User: The target is a DUF1643 domain-containing protein from Halobacteria.

Target sequence: MSDTPLRDNRRDAVLSDCGEYRYRLSRTWNASKPTVAFVMLNPSTADDVDDDPTIRRCRGFAEDWGYGSIVVANLFAMRSSEPEALHDHPDPVGPENDDHLRAVCEEAEQVVAAWGAKGSFKDRALEVAALLEDELYALETTKAGHPSHPLYLPSGLEPEPWDSSVLEDGDSE

Starting minibinder sequence: QPNFKSSKEKRRFKKRKKRANQYLKRMEDLLEEAEKGGLSPEVLSQLKETVKLYVQFPESVSLLAIVKFLLSMKKVIAEAQ

Backbone model:
Amino acid sequence: MSDTPLRDNRRDAVLSDCGEYRYRLSRTWNASKPTVAFVMLNPSTADDVDDDPTIRRCRGFAEDWGYGSIVVANLFAMRSSEPEALHDHPDPVGPENDDHLRAVCEEAEQVVAAWGAKGSFKDRALEVAALLEDELYALETTKAGHPSHPLYLPSGLEPEPWDSSVLEDGDSE
Amino acid sequence: QPNFKSSKEKRRFKKRKKRANQYLKRMEDLLEEAEKGGLSPEVLSQLKETVKLYVQFPESVSLLAIVKFLLSMKKVIAEAQ
């Protein structure tokens, strides 16, 4: 157990029965090390057996930080390759998403927010920050303070505590 | 002071308490602004009663419930103007 790392052989995901939602995705390469969670905007539709570039990027960061697993969750569980499609869907969050977000937060040693500025849609980022009731981290923030998506960030970044109070835009104007 | 089993539980408790107080203060400020802005007495009275309950019993509700009510207050006030 503690002496034998698992090399890219544990791959799990929780999808809705209809396939429209992906509530969580996990990858484990060393079960003796802790888990870090990334909370992003929404899952893409290209979630075959091979990881997409975003998942590979998250794993790379997690390995650099000494973790043995990642769990990916999202503000909106609706699977879409275009974030703008969230505006057209009657329930882009998904009926089970909040429960999965809570579970992911309890399981992870650290939770990294990485949903970008579009997380403000329907005040969802503020809702999830309140839902999780835990210290959130970010790799980088936009100028307005939103936690940046990980895909194009440089290597070598470390997560830093992120203050969700920036999401209360009405107080800062 | 609560007895925490982990450093994660301790940080969560402190964060929740601080954030709840910030949201409750914002609710009270919004009510004051809405009253000075001439919000109808009926709508104002309904909002005040709910805010009073959250202020009196802040630990009886989740932080998410507090945030959702704050967001609904902003919407009601904006639509009434």
């Amino acid at each position: 157990m503690s002496d034998t790392p698992l090399r890219d052989n544990r791959r799990d995901a929780v999808l809705s029965d209809c396939g429209e939602y992906r509530y969580r995705l996990s990858r484990t390469w060393n079960a003796s090390k802790p888990t870090v969670a990334f909370v992003m905007l929404n899952p893409s539709t290209a979630d075959d057996v091979d990881d997409d570039p975003t998942i590979r990027r998250c794993r790379g960061f997690a390995e650099d930080w000494g973790y043995g697993s990642i769990v990916v969750a999202n503000l909106f569980a609706m699977r879409s390759s275009e974030p703008e499609a969230l505006h057209d869907h009657p329930d882009p969050v998904g009926p089970e998403n909040d429960d999965h977000l809570r579970a992911v937060c309890e399981e992870a040693e650290q939770v990294v927010a990485a949903w970008g500025a579009k997380g403000s849609f329907k005040d969802r980022a503020l809702e999830v920050a309140a839902l999780l009731e835990d210290e959130l981290y970010a790799l980088e923030t936009t100028k307005a303070g939103h936690p940046s998506h990980p895909l194009y960030l440089p290597s070598g970044l470390e997560p830093e505590p992120w203050d969700s109070s920036v999401l209360e835009d009405g107080d800062s104007e | 002071q609560p007895n925490f089993k982990s450093s994660k539980e301790k940080r969560r408790f402190k964060k929740r308490k601080k954030r709840a107080n910030q949201y409750l203060k914002r609710m009270e400020d919004l009510l004051e602004e809405a009253e000075k802005g001439g919000l109808s007495p009926e709508v104002l009275s309904q909002l005040k009663e709910t805010v009073k309950l959250y202020v009196q019993f802040p630990e009886s509700v989740s932080l998410l419930a507090i945030v959702k009510f704050l967001l609904s207050m902003k919407k009601v006030i904006a639509e009434a103007q």

Reply: All structures and effects described here come from a prediction model rather than measurement, so real binding may differ.

User: What does Phe13Tyr do in the binder?

Reply: Phe13, on helix 1, has no steady contact with the target. Computed binding is essentially unchanged, and the parent sequence stays. Tyrosine finds no lasting partner either.

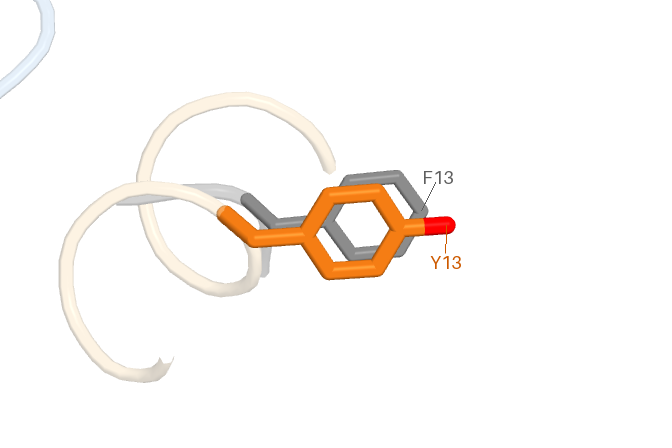
Phe13Tyr is shown with the old side chain gray and the new one orange; target residues, blue in close-ups, are too distant to appear. Each close-up shows one of several predicted models, with close polar atoms joined by dashes; the text goes by what most predictions agree on, which may be fewer bonds.

User: What about Arg16Asn/Val67Ile?

Reply: Arg16, on helix 1, lies against target Glu133 and forms a salt bridge with it, while Val67, on helix 3, touches target Leu126 and Ala130. The pair is predicted to weaken binding and is dropped. The binder can no longer be placed reliably. Lost charge pairing or crowding by isoleucine could be responsible.

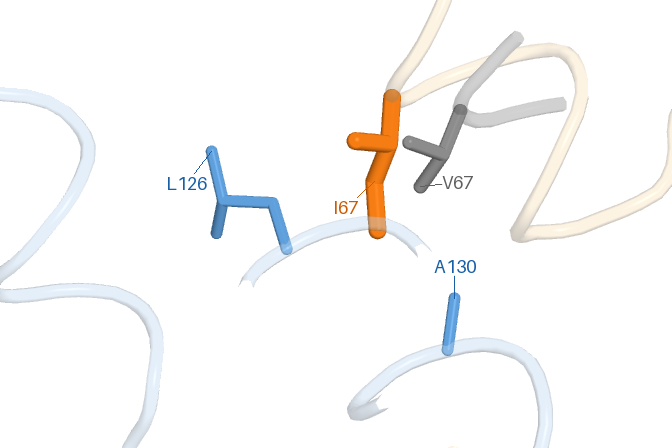
Val67Ile is shown with target Leu126 and Ala130.

User: And Lys8Ser?

Reply: Lys8, on helix 1, hydrogen bonds to the target backbone at Cys105 and Ala108. Serine is expected to hurt, so lysine stays. The binding position becomes uncertain, plausibly because serine is uncharged and too short to reach those backbone oxygens.

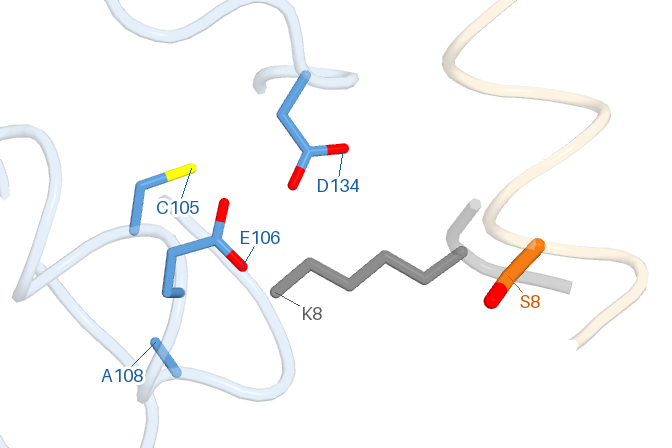
Lys8Ser is overlaid on the parent's pose, with target Cys105, Glu106, Ala108 and Asp134.

User: How does Arg11Leu/Arg19Ala fare?

Reply: Both sit on helix 1, where Arg11 grazes target Glu135 and Arg19 hydrogen bonds to the backbone of target Ala129. The pair is computed to be neutral and is not kept. Leu11 still only brushes Glu135, and Ala19 has no steady partner, suggesting that neither arginine is essential here.

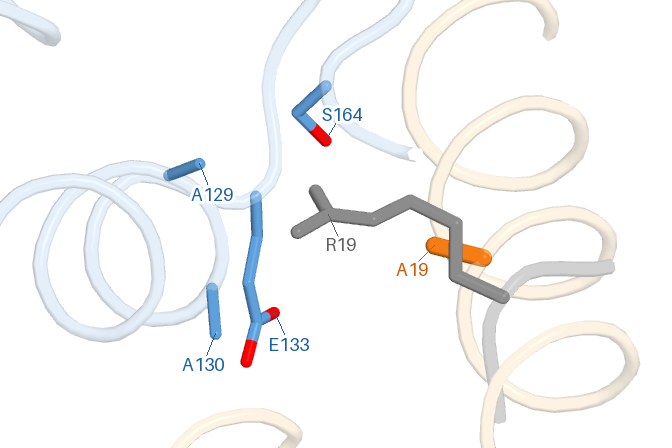
Arg19Ala is shown with target Ala129, Ala130, Glu133 and Ser164.

User: What happens with Leu71Ala/Lys74Arg?

Reply: On helix 3, Leu71 rests against target Asp123 and Leu126, and Lys74 just reaches target Gly170. These mutations are predicted to destabilize the complex and are discarded. No clear binding arrangement emerges. Losing leucine's bulk is a likely cause, though this trial does not separate the two changes.

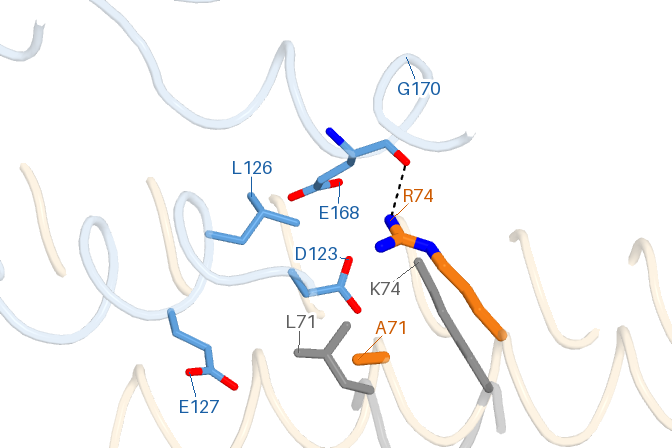
Leu71Ala/Lys74Arg is shown with target Asp123, Leu126, Glu127, Glu168 and Gly170.

User: What does Gln22Lys do?

Reply: Gln22, on helix 1, lacks a consistent target contact. Computed binding holds level, so the parent sequence is unchanged. Lys22 touches and hydrogen bonds to target Ser165, and binder Arg19 gains a hydrogen bond to the backbone of target Leu132. However, binder Leu63 loses its backbone hydrogen bond to target Glu133, so the changes may cancel.

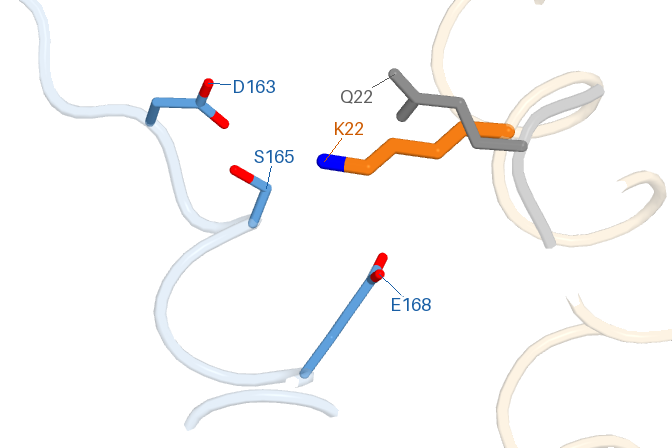
Gln22Lys is shown with target Asp163, Ser165 and Glu168.

User: And Arg16Asn/Leu71Tyr?

Reply: Arg16 pairs with target Glu133, and Leu71 contacts target Asp123 and Leu126. The combination is computed to be unfavorable and is set aside. The binder's placement is too uncertain to read contacts from. Both trials containing Asn16 lose ground, which casts suspicion on it, but tyrosine's large ring may also fit poorly.

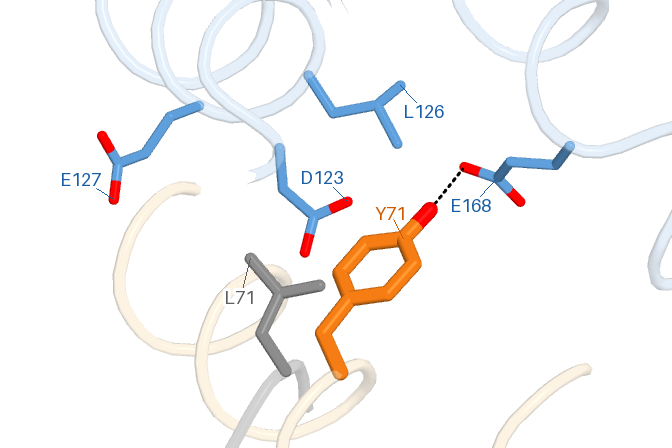
Leu71Tyr is shown with target Asp123, Leu126, Glu127 and Glu168.

User: What about Arg16Glu alone?

Reply: This reverses the charge of the residue that forms a salt bridge with target Glu133. Computed binding goes down, and arginine stays. The model settles on no reliable arrangement, probably because an attraction becomes a repulsion between two carboxylates.

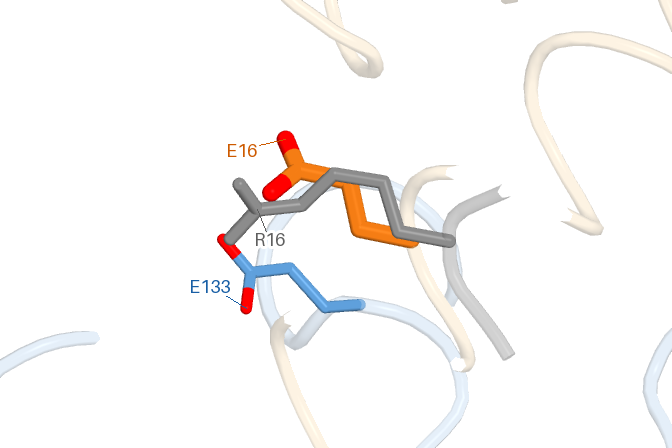
Arg16Glu is shown with target Glu133.

User: How does Glu49Gln/Leu64Ile do?

Reply: Glu49, on helix 2, has no regular target partner, whereas Leu64, on helix 3, nestles against target Glu127 and Leu131. The pair is predicted to weaken binding and is dropped. The docking becomes uncertain. Position 64 is the likelier cause, since isoleucine branches closer to the backbone and may fit differently, but neither mutation is tested alone.

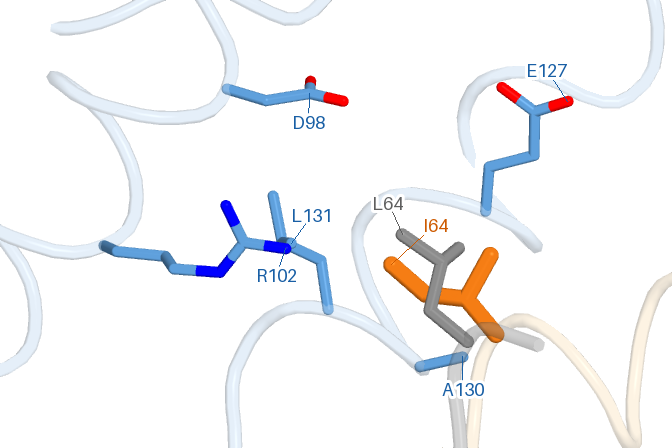
Leu64Ile is shown with target residues including Glu127, Ala130 and Leu131.

User: What does Arg11Phe change?

Reply: Arg11 makes only glancing contact with target Glu135. Phenylalanine is expected to neither help nor hurt, and is not adopted. Its ring lies against Glu135, but binder Leu63 loses its backbone hydrogen bond to target Glu133, perhaps offsetting the added packing.

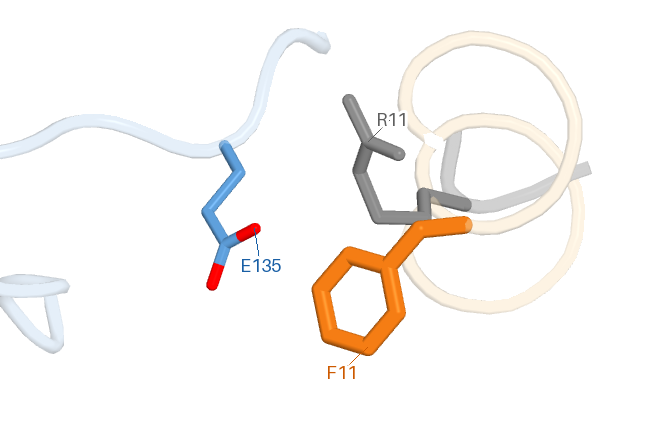
Arg11Phe is shown with target Glu135.

User: And Lys8Arg?

Reply: Lys8 donates hydrogen bonds to the backbone of target Cys105 and Ala108. Arginine is predicted to strengthen binding and enters the parent sequence. It keeps those bonds and adds a salt bridge with target Asp134, while binder Arg11 settles against target Glu135. Arginine's broad guanidinium group can probably serve the backbone and the carboxylate at once. A need for reach and positive charge would also explain the serine result.

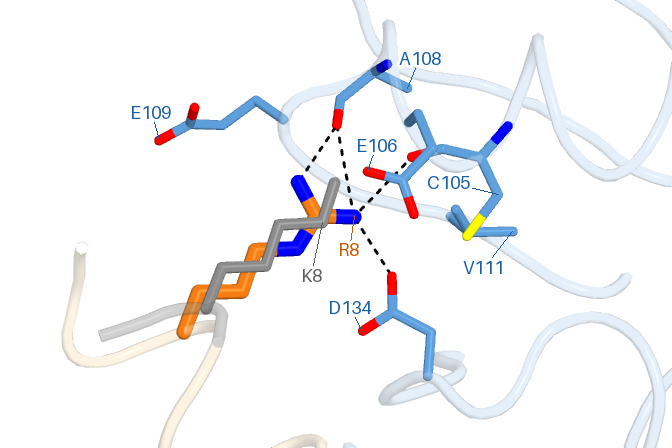
Lys8Arg is shown with target residues including Cys105, Ala108 and Asp134.

User: What happens with Lys15Ile?

Reply: Lys15, on helix 1, leans on target Asp134. Computed binding goes up, and Ile15 is carried forward with Arg8. Isoleucine covers both Asp134 and Glu135 of the target. Binder Arg11 switches its salt bridge from Glu135 to Asp134, and binder Arg19 gains a hydrogen bond to the Asp134 backbone. Even acidic residues offer carbon atoms for packing, which may be why a branched hydrophobic side chain suits this spot.

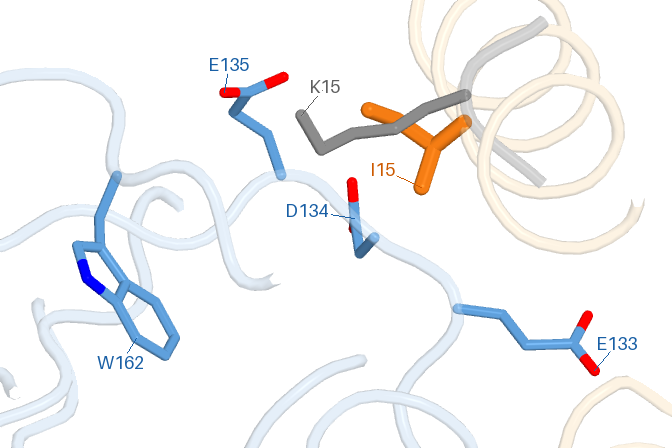
Lys15Ile is shown with target Glu133, Asp134, Glu135 and Trp162.

User: What about Leu71Ser?

Reply: In the current parent sequence, Leu71 sits against target Asp123. The mutation is predicted to destabilize the complex, so leucine remains. Serine hydrogen bonds to Asp123, and binder Val67 gains contact with target Glu127. These additions apparently fail to replace leucine's packing, in line with the trial containing Ala71.

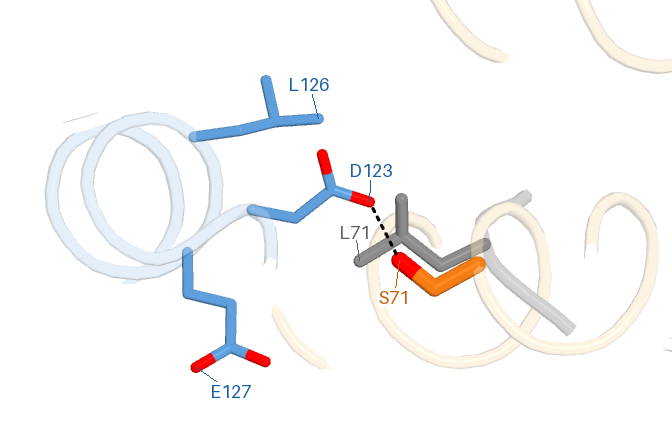
Leu71Ser is shown with target Asp123, Leu126 and Glu127.

User: And Glu28Gln?

Reply: Glu28, on helix 1, makes no persistent target contact. Predicted binding is about the same, and the mutation is left out. Glutamine also stays unengaged, so the removed charge is probably too remote to matter.

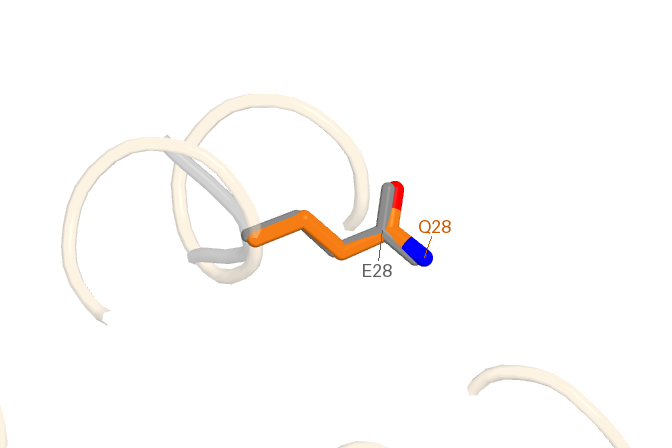
Glu28Gln is shown, with no target residue near enough to draw.

User: How does Ile15Val/Arg19His fare?

Reply: Ile15 contacts target Asp134 and Glu135, and Arg19 hydrogen bonds to the target backbone at Ala129 and Asp134. Together the mutations are expected to help, and both join the parent sequence. Val15 keeps the same partners, while His19 hydrogen bonds to target Asp163 instead. Binder Arg11 and Lys18 gain salt bridges with target Glu135 and Asp163, respectively, and binder Tyr23 trades target Leu126 for Ser165. The smaller side chains may let helix 1 engage the Asp163 region better, but neither can be credited alone.

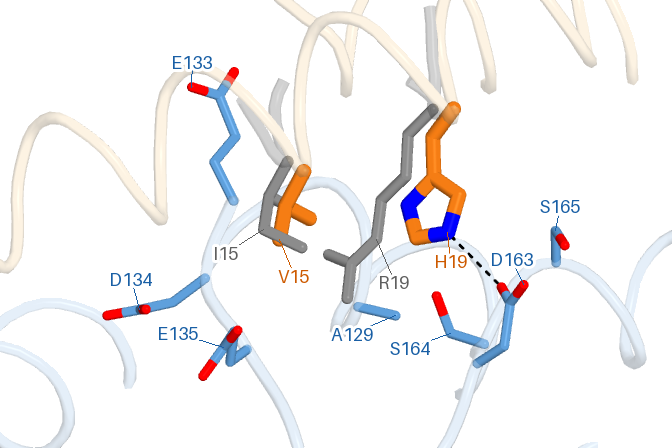
Ile15Val/Arg19His is shown with target residues including Ala129, Asp134, Glu135 and Asp163.

User: What does Arg16Lys do?

Reply: Arg16 now rests against target Glu133 without the earlier salt bridge. The swap is computed to be neutral, so arginine stays. Lysine makes the same contact, suggesting that either long, positive side chain suits a position where glutamate does not.

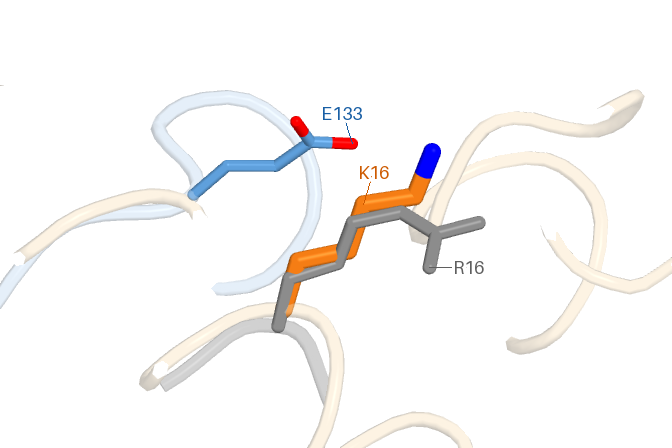
Arg16Lys is shown with target Glu133.

User: Which design comes out best overall?

Reply: The one carrying Lys8Arg/Lys15Val/Arg19His relative to the start. Its computed binding is far better than the starting design's, and its interface is predicted with confidence.

Final sequence: QPNFKSSREKRRFKVRKKHANQYLKRMEDLLEEAEKGGLSPEVLSQLKETVKLYVQFPESVSLLAIVKFLLSMKKVIAEAQ

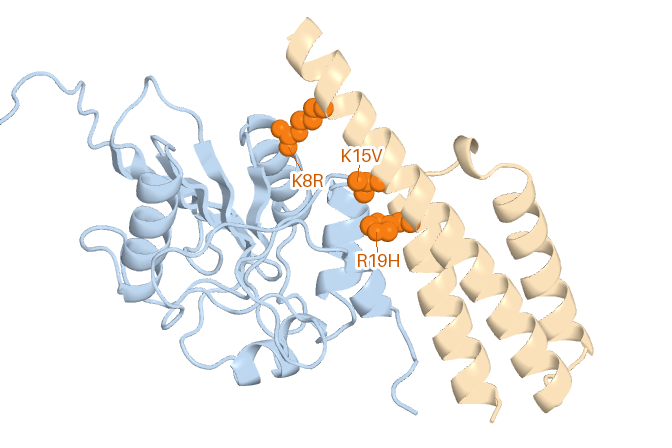
The whole final complex is shown with the target pale blue, the binder pale orange and the side chains that differ from the start as orange spheres.

User: What does this target want from a binder?

Reply: The predictions favor a largely positive helix 1 along the target's acidic surface, with hydrophobic packing from helix 3.

On helix 1, they favor arginine at position 8, reaching target Asp134 and the backbone of Cys105 and Ala108, and arginine or lysine at 16, beside target Glu133. Position 15 suits a branched hydrophobic residue over target Asp134 and Glu135, with the best result from valine combined with His19, which meets target Asp163. Binder Arg12 forms salt bridges with target Glu106 and Asp134, as does Lys18 with target Asp163 and Arg26 with target Glu168, though no trial tests these three.

On helix 3, the predictions favor keeping Leu63, Leu64 and Val67 against the target patch around Leu126, Ala130 and Leu131, Leu71 against target Asp123, and Lys74 paired with target Glu168. Only Leu71 is tested alone.

They argue against serine at 8 or 71 and negative charge at 16. Asn16, Ile64, Ile67, Ala71, Tyr71 and Arg74 also warrant caution, although that evidence comes from paired mutations. The substitutions tried at 11, 13, 22 and 28 bring no predicted gain, even when they add a contact.